Reshaping a nanobody against FKBP2

A tryptophan sits in a short helix of bovine FKBP2, surrounded by tyrosines and phenylalanines that together form an aromatic pocket. Our target is the FKBP-type domain of this peptidyl-prolyl cis-trans isomerase, and our binder is a 119-residue nanobody.

Target sequence: GDVLHMHYTGKLEDGTEFDSSLPQNQPFVFSLGTGQVIKGWDQGLLGMCEGEKRKLVIPSELGYGERGAPPKIPGGATLVFEVELLKIE

Starting nanobody: EVQLVESGGGLVQAGGSLRLSCAASGFNFGRNIMYWYRQAPGKQRVVVASISTDGDTDYSNSVKGRFTISRDNAKNTVYLQMNSLKPEDTAVYYCARLQPPYPEDLFHWGQGTQVTVSS

Predicted starting complex, target first:
Amino acid sequence: GDVLHMHYTGKLEDGTEFDSSLPQNQPFVFSLGTGQVIKGWDQGLLGMCEGEKRKLVIPSELGYGERGAPPKIPGGATLVFEVELLKIE
Amino acid sequence: EVQLVESGGGLVQAGGSLRLSCAASGFNFGRNIMYWYRQAPGKQRVVVASISTDGDTDYSNSVKGRFTISRDNAKNTVYLQMNSLKPEDTAVYYCARLQPPYPEDLFHWGQGTQVTVSS
């Protein structure tokens, strides 16, 4: 239920970037554990401390499944997020 | 508040054309993948077209070559140009948005726009 402020870069397994918060320098803000983000984030970010950087490797069933999020995220894709926790509220 | 308002639907004869519009507000439109979905009577809502933030597109096989999705980020608007319409294209058309890492559950905030194609 904590509100996290994060920077992230999301990539496919081959390194192709599909999204990032860094170019606009605008942190992504959400409530952890409430389903506001994909399951891989709700599970993978537990226990993060402010200032921590983490690499998340998210199988498709905890991400976007067999449908994906076309055009950038194909079905069945494993997602790699590099994240930095800026602030916990 | 996120709002997506579809318009441009109507009654058209087979072989005709329509252009749908979706006006968006309440979110960073340029950071969102935009989708057109349709729901025919008694059927599940299905995706027909998508457009990424950098303009890459994807289409269902049933509409490839006939429909074109486009976006105008200055106007926060996504369009669906529908040509060579067939009776099976009859449906309520919805737009939707997705910004990873948000979950797959695509939300729309409008009532959709009805497209009816007569034979």
């Amino acid at each position: 239920g904590d509100v996290l402020h994060m920077h992230y870069t999301g990539k496919l397994e081959d390194g192709t970037e599909f999204d990032s918060s860094l170019p606009q320098n605008q942190p992504f803000v959400f409530s952890l554990g409430t389903g506001q983000v994909i399951k891989g984030w709700d599970q993978g970010l537990l226990g993060m401390c402010e200032g921590e950087k983490r690499k998340l490797v998210i199988p498709s069933e905890l991400g976007y499944g067999e449908r994906g999020a076309p055009p950038k995220i194909p079905g069945g894709a494993t997602l790699v997020f590099e994240v930095e926790l800026l602030k916990i509220e | 508040e996120v709002q997506l308002v579809e318009s441009g639907g109507g009654l058209v004869q087979a072989g005709g054309s329509l252009r749908l519009s979706c006006a968006a507000s309440g979110f960073n439109f340029g950071r969102n993948i935009m989708y057109w979905y349709r729901q025919a009577p008694g059927k599940q809502r299905v995706v027909v077209a998508s457009i990424s933030t950098d303009g890459d597109t994807d289409y269902s096989n049933s509409v490839k070559g006939r429909f074109t999705i486009s976006r105008d980020n200055a106007k926060n608007t996504v369009y669906l140009q529908m040509n060579s319409l067939k009776p099976e294209d009859t449906a309520v058309y919805y737009c939707a948005r997705l910004q990873p890492p948000y979950p797959e559950d695509l939300f729309h905030w409008g009532q959709g726009t009805q497209v009816t194609v007569s034979s």

Every structure and binding effect described here is computed, not measured. Residues are numbered sequentially along each chain, without an antibody numbering scheme. Substitutions are always in the binder, and each mutant is built from and compared with the template, meaning the best design so far.

In the starting model, the binder's CDR3 loop reaches into the pocket, placing Pro101 against target Trp41. Arg31 of CDR1 pairs with target Asp19, while CDR2 meets the target loop that carries Pro70, Pro71 and Lys72.

Mutant 1. S50G removes a CDR2 side chain that only grazes target Pro70 and Pro71. In this variant, the predicted bond with the target is stronger than in the template. Gly50 still brushes Pro71, and binder Tyr37 gains a hydrogen bond to target Arg67, although binder Glu104 eases off target Tyr64. The benefit is probably indirect, with glycine letting its neighbours settle differently. S50G is carried forward.

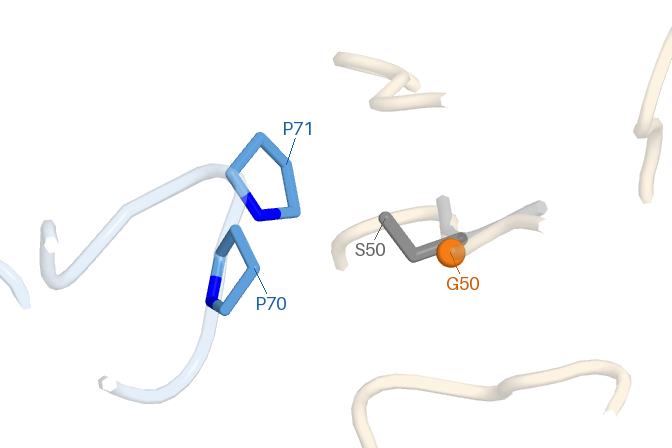
S50G beside target Pro70 and Pro71, with the old side chain in gray, the new residue in orange and target residues in blue. These views use one predicted model apiece and draw its polar contacts as dashes; the text follows the consensus of the predictions, so the two can differ.

Mutant 2. R31N/I33Y/D58F spans CDR1 and CDR2. Arg31 bonds to target Tyr8 and Asp19, Ile33 skims target Ala69 to Pro71, and Asp58 rests on target Pro70 and Pro71. Compared with the template, the trio is predicted to preserve affinity. Asn31 gives up the arginine's bonds, Tyr33 hydrogen-bonds to the target's Phe18 backbone and meets its Ala69 and Lys72, and Phe58 keeps both prolines. Gains and losses may cancel, and the template stays.

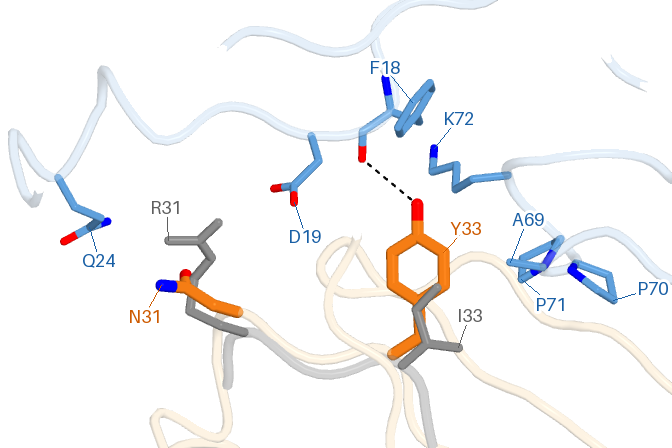
I33Y and R31N with target Phe18, Asp19, Gln24 and Ala69 to Lys72.

Mutant 3. R31K/P100W/P101S replaces Arg31 and two CDR3 prolines. Pro100 lies against target Phe18 and Tyr64, and Pro101 nestles among target Tyr8, Phe28, Trp41 and Phe81. Owing to these substitutions, the modelled complex weakens greatly. No reliable pose emerges, so contacts cannot explain the loss. Removing both prolines may cost the loop its pocket-fitting shape.

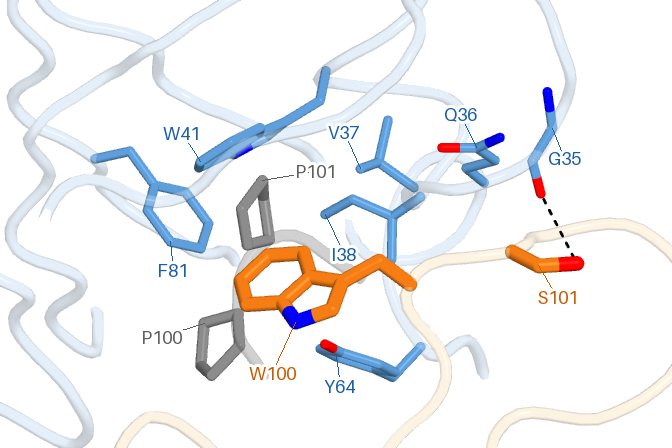
P100W and P101S, with the old binder laid onto the new pose, near target Ile38, Trp41, Tyr64 and Phe81.

Mutant 4. E104W/L106Y alters CDR3, where Glu104 currently just brushes target Tyr64 and Arg67 and Leu106 has no lasting contact. The variant's predicted bond is about as strong as the template's. Trp104 covers target Arg67 and Ala69 and hydrogen-bonds to the Gly68 backbone between them, while Tyr106 reaches target Gln36. Binder Leu98 and Pro101 lose some packing, which may offset these gains. Neither substitution is kept.

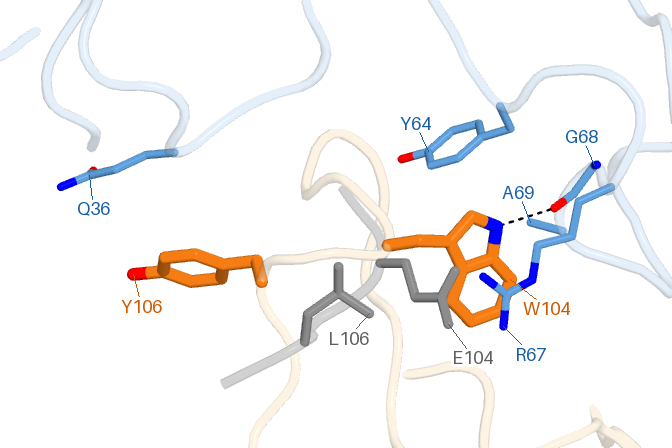
E104W and L106Y with target Gln36, Tyr64 and Arg67 to Ala69.

Mutant 5. P103S/L106Y pairs the same tyrosine with replacement of Pro103, which leans on target Gln36 and Val37. Compared with the template, the pair is predicted to enhance affinity. Ser103 makes a backbone-to-backbone hydrogen bond with Gln36, and Tyr106 lies against that residue too. Binder Pro100 and Pro101 add contacts with target Ile73 and Ile38, respectively. Proline has no backbone NH to donate, so replacing it plausibly allows the new bond, though neither substitution is tested alone. Both join the template.

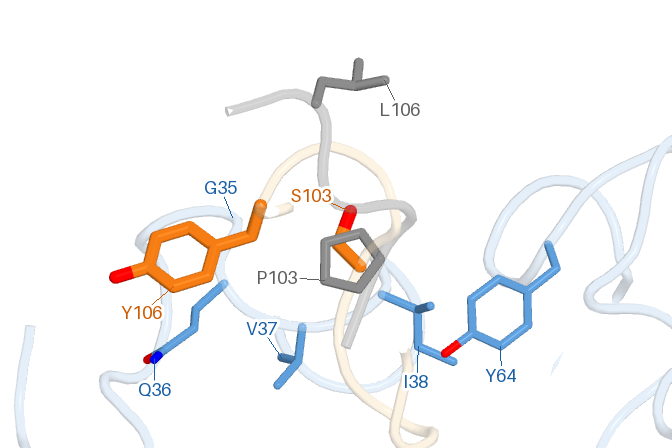
P103S and L106Y with target Gly35 to Ile38 and Tyr64.

Mutant 6. S103A/Y106T changes the two residues now facing target Gln36. With these substitutions, the modelled complex holds about as before. Ala103 retains the backbone bond and Thr106 still touches Gln36, suggesting that neither the serine hydroxyl nor the aromatic ring is essential. The template is unchanged.

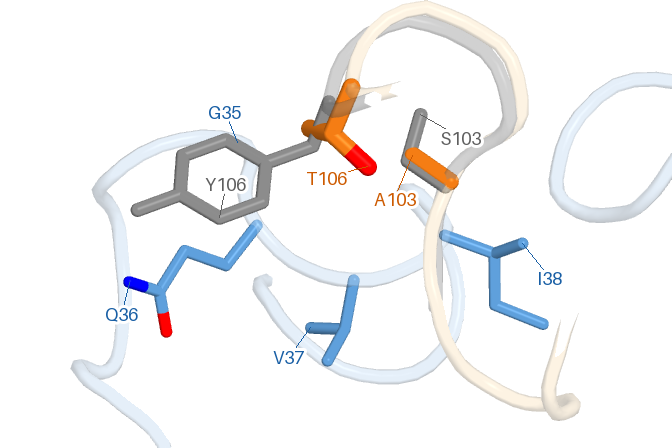
S103A and Y106T with target Gly35 to Ile38.

Mutant 7. S103N/Y106R exchanges the same partners of target Gln36 for an amide and a positive charge. In this variant, predicted binding is about as strong as in the template, which stays. Asn103 keeps the backbone bond, Arg106 finds no stable partner, and binder Phe107 now contacts Gln36. Again the main chain at 103 seems to matter more than its side chain.

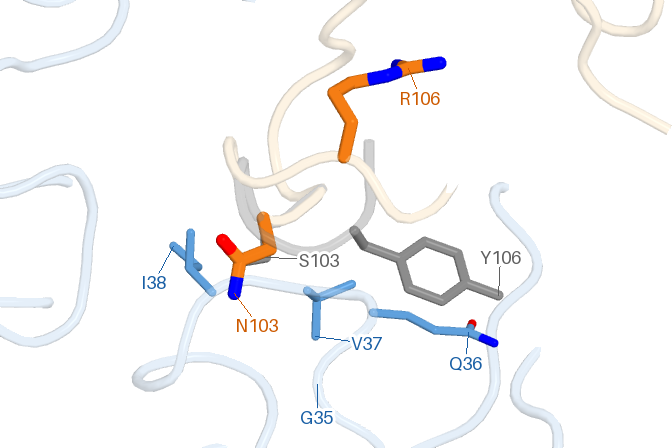
S103N and Y106R with target Gly35 to Ile38.

Mutant 8. E104W alone replaces a glutamate that now forms a salt bridge with target Arg67. Compared with the template, it is predicted to reduce affinity. Trp104 spreads over target Tyr64, Arg67 and Ala69 and bonds to the Gly68 backbone, but binder Arg31 loses hydrogen bonds to target Ser20 and Gln24. In this setting, the added surface apparently does not repay the lost polar interactions.

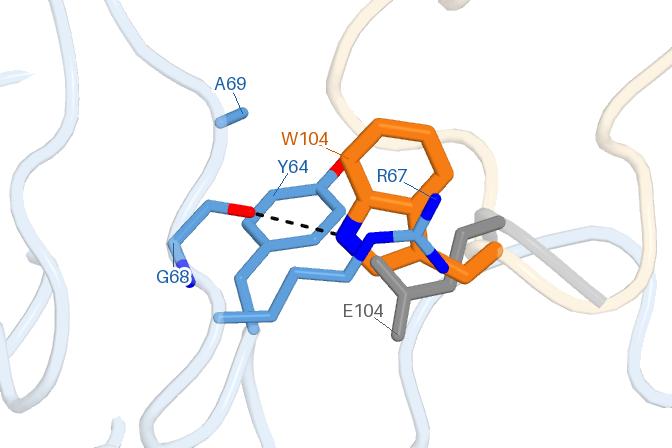
E104W with target Tyr64, Arg67, Gly68 and Ala69.

Mutant 9. Y102L/S103R changes Tyr102, which contacts target Phe28 and Gln36, and Ser103, which lies along target Gln36 and Val37. Owing to the pair, the modelled complex weakens. Leu102 keeps Phe28, and Arg103 retains the backbone bond while stretching across target Gly35 to Ile38. However, binder Arg31 loses its bond to target Tyr8, and binder Asp58 leaves target Pro71. The long arginine may nudge the binder out of position, though its effect is not isolated.

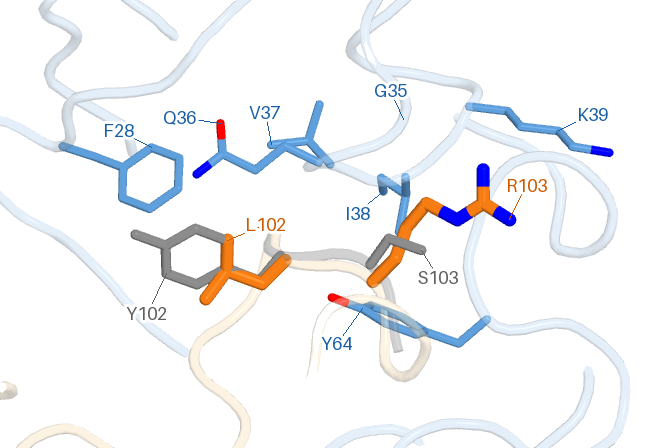
S103R and Y102L with target Phe28, Gly35 to Lys39 and Tyr64.

Mutant 10. D56S shortens a CDR2 aspartate that touches target Pro71 and pairs with target Lys72. In this variant, the predicted bond is weaker than in the template. Ser56 hardly reaches Pro71, and binder Asp54 also loses its salt bridge to Lys72. The two carboxylates probably hold the lysine together, and a new hydrogen bond from binder Thr53 seems a poor replacement.

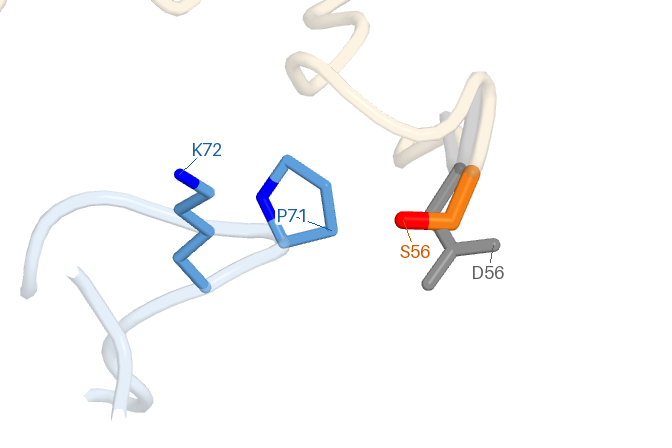
D56S with target Pro71 and Lys72.

Mutant 11. L98W/Y102V enlarges Leu98, a CDR3 neighbour of target Tyr64, and trims Tyr102 beside target Phe28 and Gln36. Compared with the template, the pair is predicted to reduce affinity sharply. Val102 keeps Phe28, and Trp98 reaches target Phe18, Tyr64, Ala69, Lys72 and Ile73. Meanwhile, binder Arg31 abandons target Tyr8, Asp19 and Ser20 for Gln26 and Pro27. The bulky indole may gain its contacts by shifting the rest of the interface.

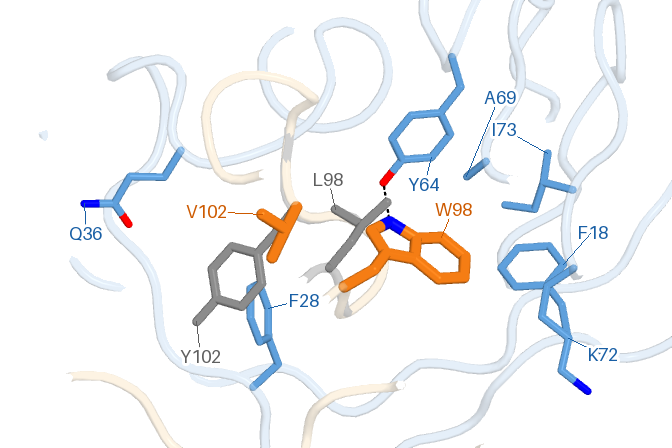
Y102V and L98W with target Phe18, Phe28, Tyr64, Ala69 and Ile73.

Mutant 12. P100L/Y102L/Y106Q revises CDR3. Pro100 touches target Phe18, Tyr64 and Ile73, Tyr102 meets target Phe28, and both tyrosines contact target Gln36. Owing to these substitutions, the modelled complex strengthens. Leu100 keeps the proline's contacts and adds target Asp19, Leu102 holds Phe28, and Gln106 hydrogen-bonds to the target's Gly35 backbone. The backbone of binder Pro101 also gains a bond to Tyr64. Fuller pocket filling and a polar partner at the rim may both help. All three are carried forward.

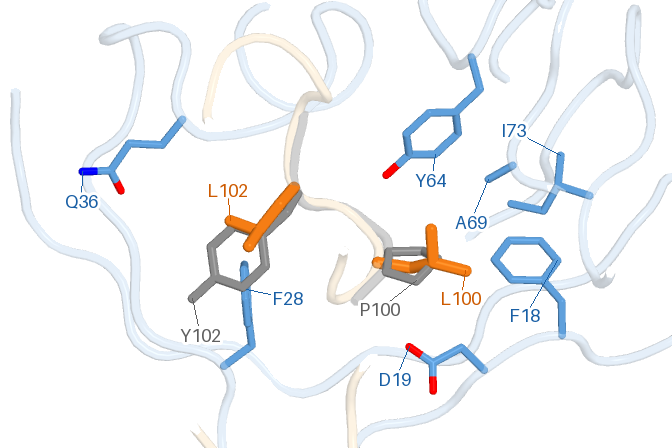
P100L and Y102L with target Phe18, Asp19, Phe28, Tyr64 and Ile73.

Mutant 13. E104W/Q106Y replaces the partners of target Arg67 and the target's Gly35 backbone. The variant's predicted bond is about as strong as the template's. Trp104 again covers target Tyr64, Arg67 and Ala69, Tyr106 rests on target Gln36, and binder Ser103 takes over bonding to Gly35. Such compensation may explain why the tryptophan is tolerated here, unlike in mutant 8. The template stays.

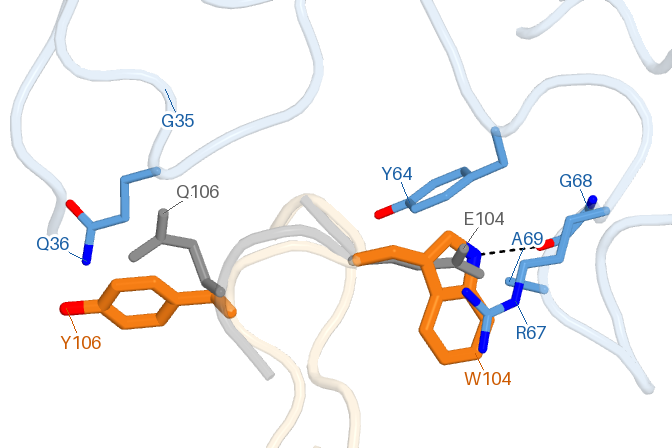
E104W and Q106Y with target Gly35, Gln36, Tyr64 and Arg67 to Ala69.

Mutant 14. T57Y/L102I changes Thr57 of CDR2, in glancing contact with target Pro71, and Leu102, against target Phe28. Compared with the template, the pair is predicted to reduce affinity. Both new residues keep the old contacts, which therefore explain little. Binder Leu100 loses target Asp19 and binder Gln106 loses its bond to target Gly35, hinting at a shift of CDR3.

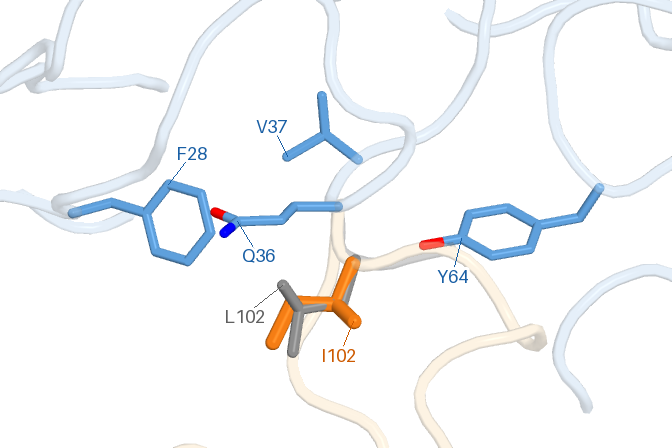
L102I with target Phe28, Gln36, Val37 and Tyr64.

Mutant 15. S52D/L98H alters Ser52 of CDR2, against target Pro71 and Lys72, and Leu98, against target Tyr64. Owing to the pair, the modelled complex weakens greatly. Asp52 adds a salt bridge to Lys72 and His98 still meets Tyr64, yet binder Asp56, Leu100 and Pro101 each lose packing. Another carboxylate may crowd an already acidic patch, or histidine may be too polar for the leucine's place.

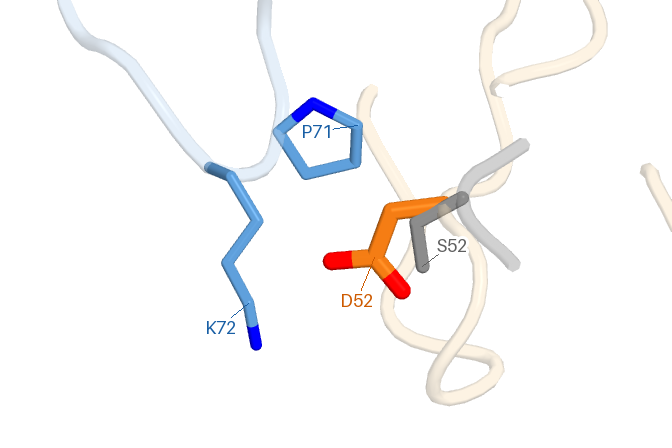
S52D with target Pro71 and Lys72.

Mutant 16. P101F/L102T replaces the proline against target Trp41 and the leucine against target Phe28. In this variant, the predicted bond is far weaker than in the template. Phe101 still occupies the pocket and keeps its backbone bonds, but Thr102 loses Phe28, and binder Arg31 loses its salt bridge to target Asp19. The larger ring may displace its surroundings, while threonine probably offers too little hydrophobic surface.

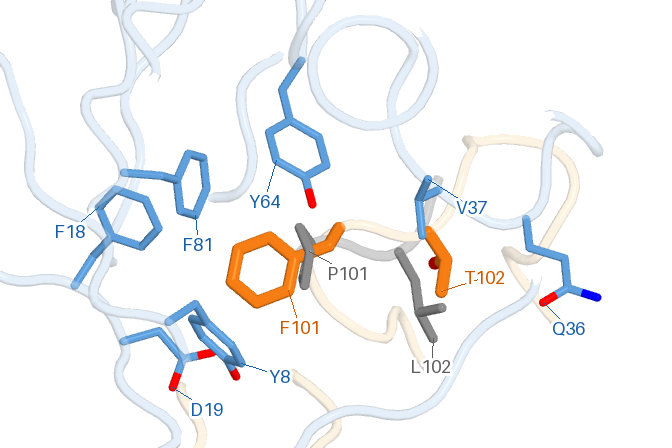
P101F and L102T with target Tyr8, Phe18, Asp19, Tyr64 and Phe81.

Mutant 17. D54K/L100G/L102M reverses a CDR2 charge paired with target Lys72 and replaces the leucines against target Phe18 and Phe28. Compared with the template, the trio is predicted to reduce affinity severely. Lys54 puts a positive charge near Lys72, Gly100 offers only backbone hydrogen bonds, and Met102 lets go of Phe28. Repulsion and an underfilled pocket probably both contribute.

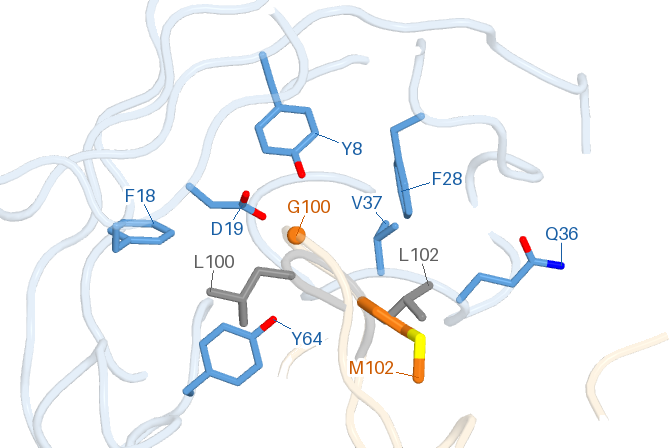
L100G and L102M with target Tyr8, Phe18, Asp19, Phe28 and Tyr64.

The best design overall is mutant 12, which carries S50G/P100L/Y102L/P103S/L106Q relative to the start. It is predicted to bind far better than the starting nanobody, and its interface is modelled with confidence.

Final sequence: EVQLVESGGGLVQAGGSLRLSCAASGFNFGRNIMYWYRQAPGKQRVVVAGISTDGDTDYSNSVKGRFTISRDNAKNTVYLQMNSLKPEDTAVYYCARLQLPLSEDQFHWGQGTQVTVSS

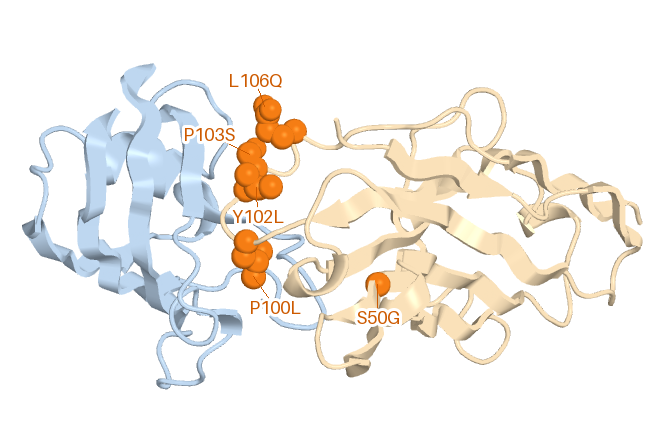
The whole final complex, with the target in pale blue, the binder in pale orange and side chains that differ from the start as orange spheres.

For this target, the predictions favor a compact hydrophobic CDR3 tip. Binder Pro101 sits against target Trp41, flanked by Leu100 on target Phe18 and Leu102 on target Phe28, with Leu98 supporting target Tyr64. The tip's backbone supplies hydrogen bonds to target Tyr8, Ile38 and Tyr64. At binder position 103, a small non-proline residue (serine, alanine or asparagine) adds a backbone bond to target Gln36. Position 106 is permissive, glycine is preferred to serine at 50, and tryptophan offers no predicted advantage over glutamate at 104.

Around the pocket, the predictions favor complementary charges: binder Asp54 and Asp56 at target Lys72, and binder Arg31 at target Asp19 unless other contacts compensate. They argue against removing or reversing those CDR2 charges. Large aromatics at 98, 100 or 101, glycine at 100, β-branched residues at 102 and the S52D/L98H pair also fare poorly, although each is seen only in combination. Above all, they caution against bulk that gains local contacts while disturbing those the binder already has.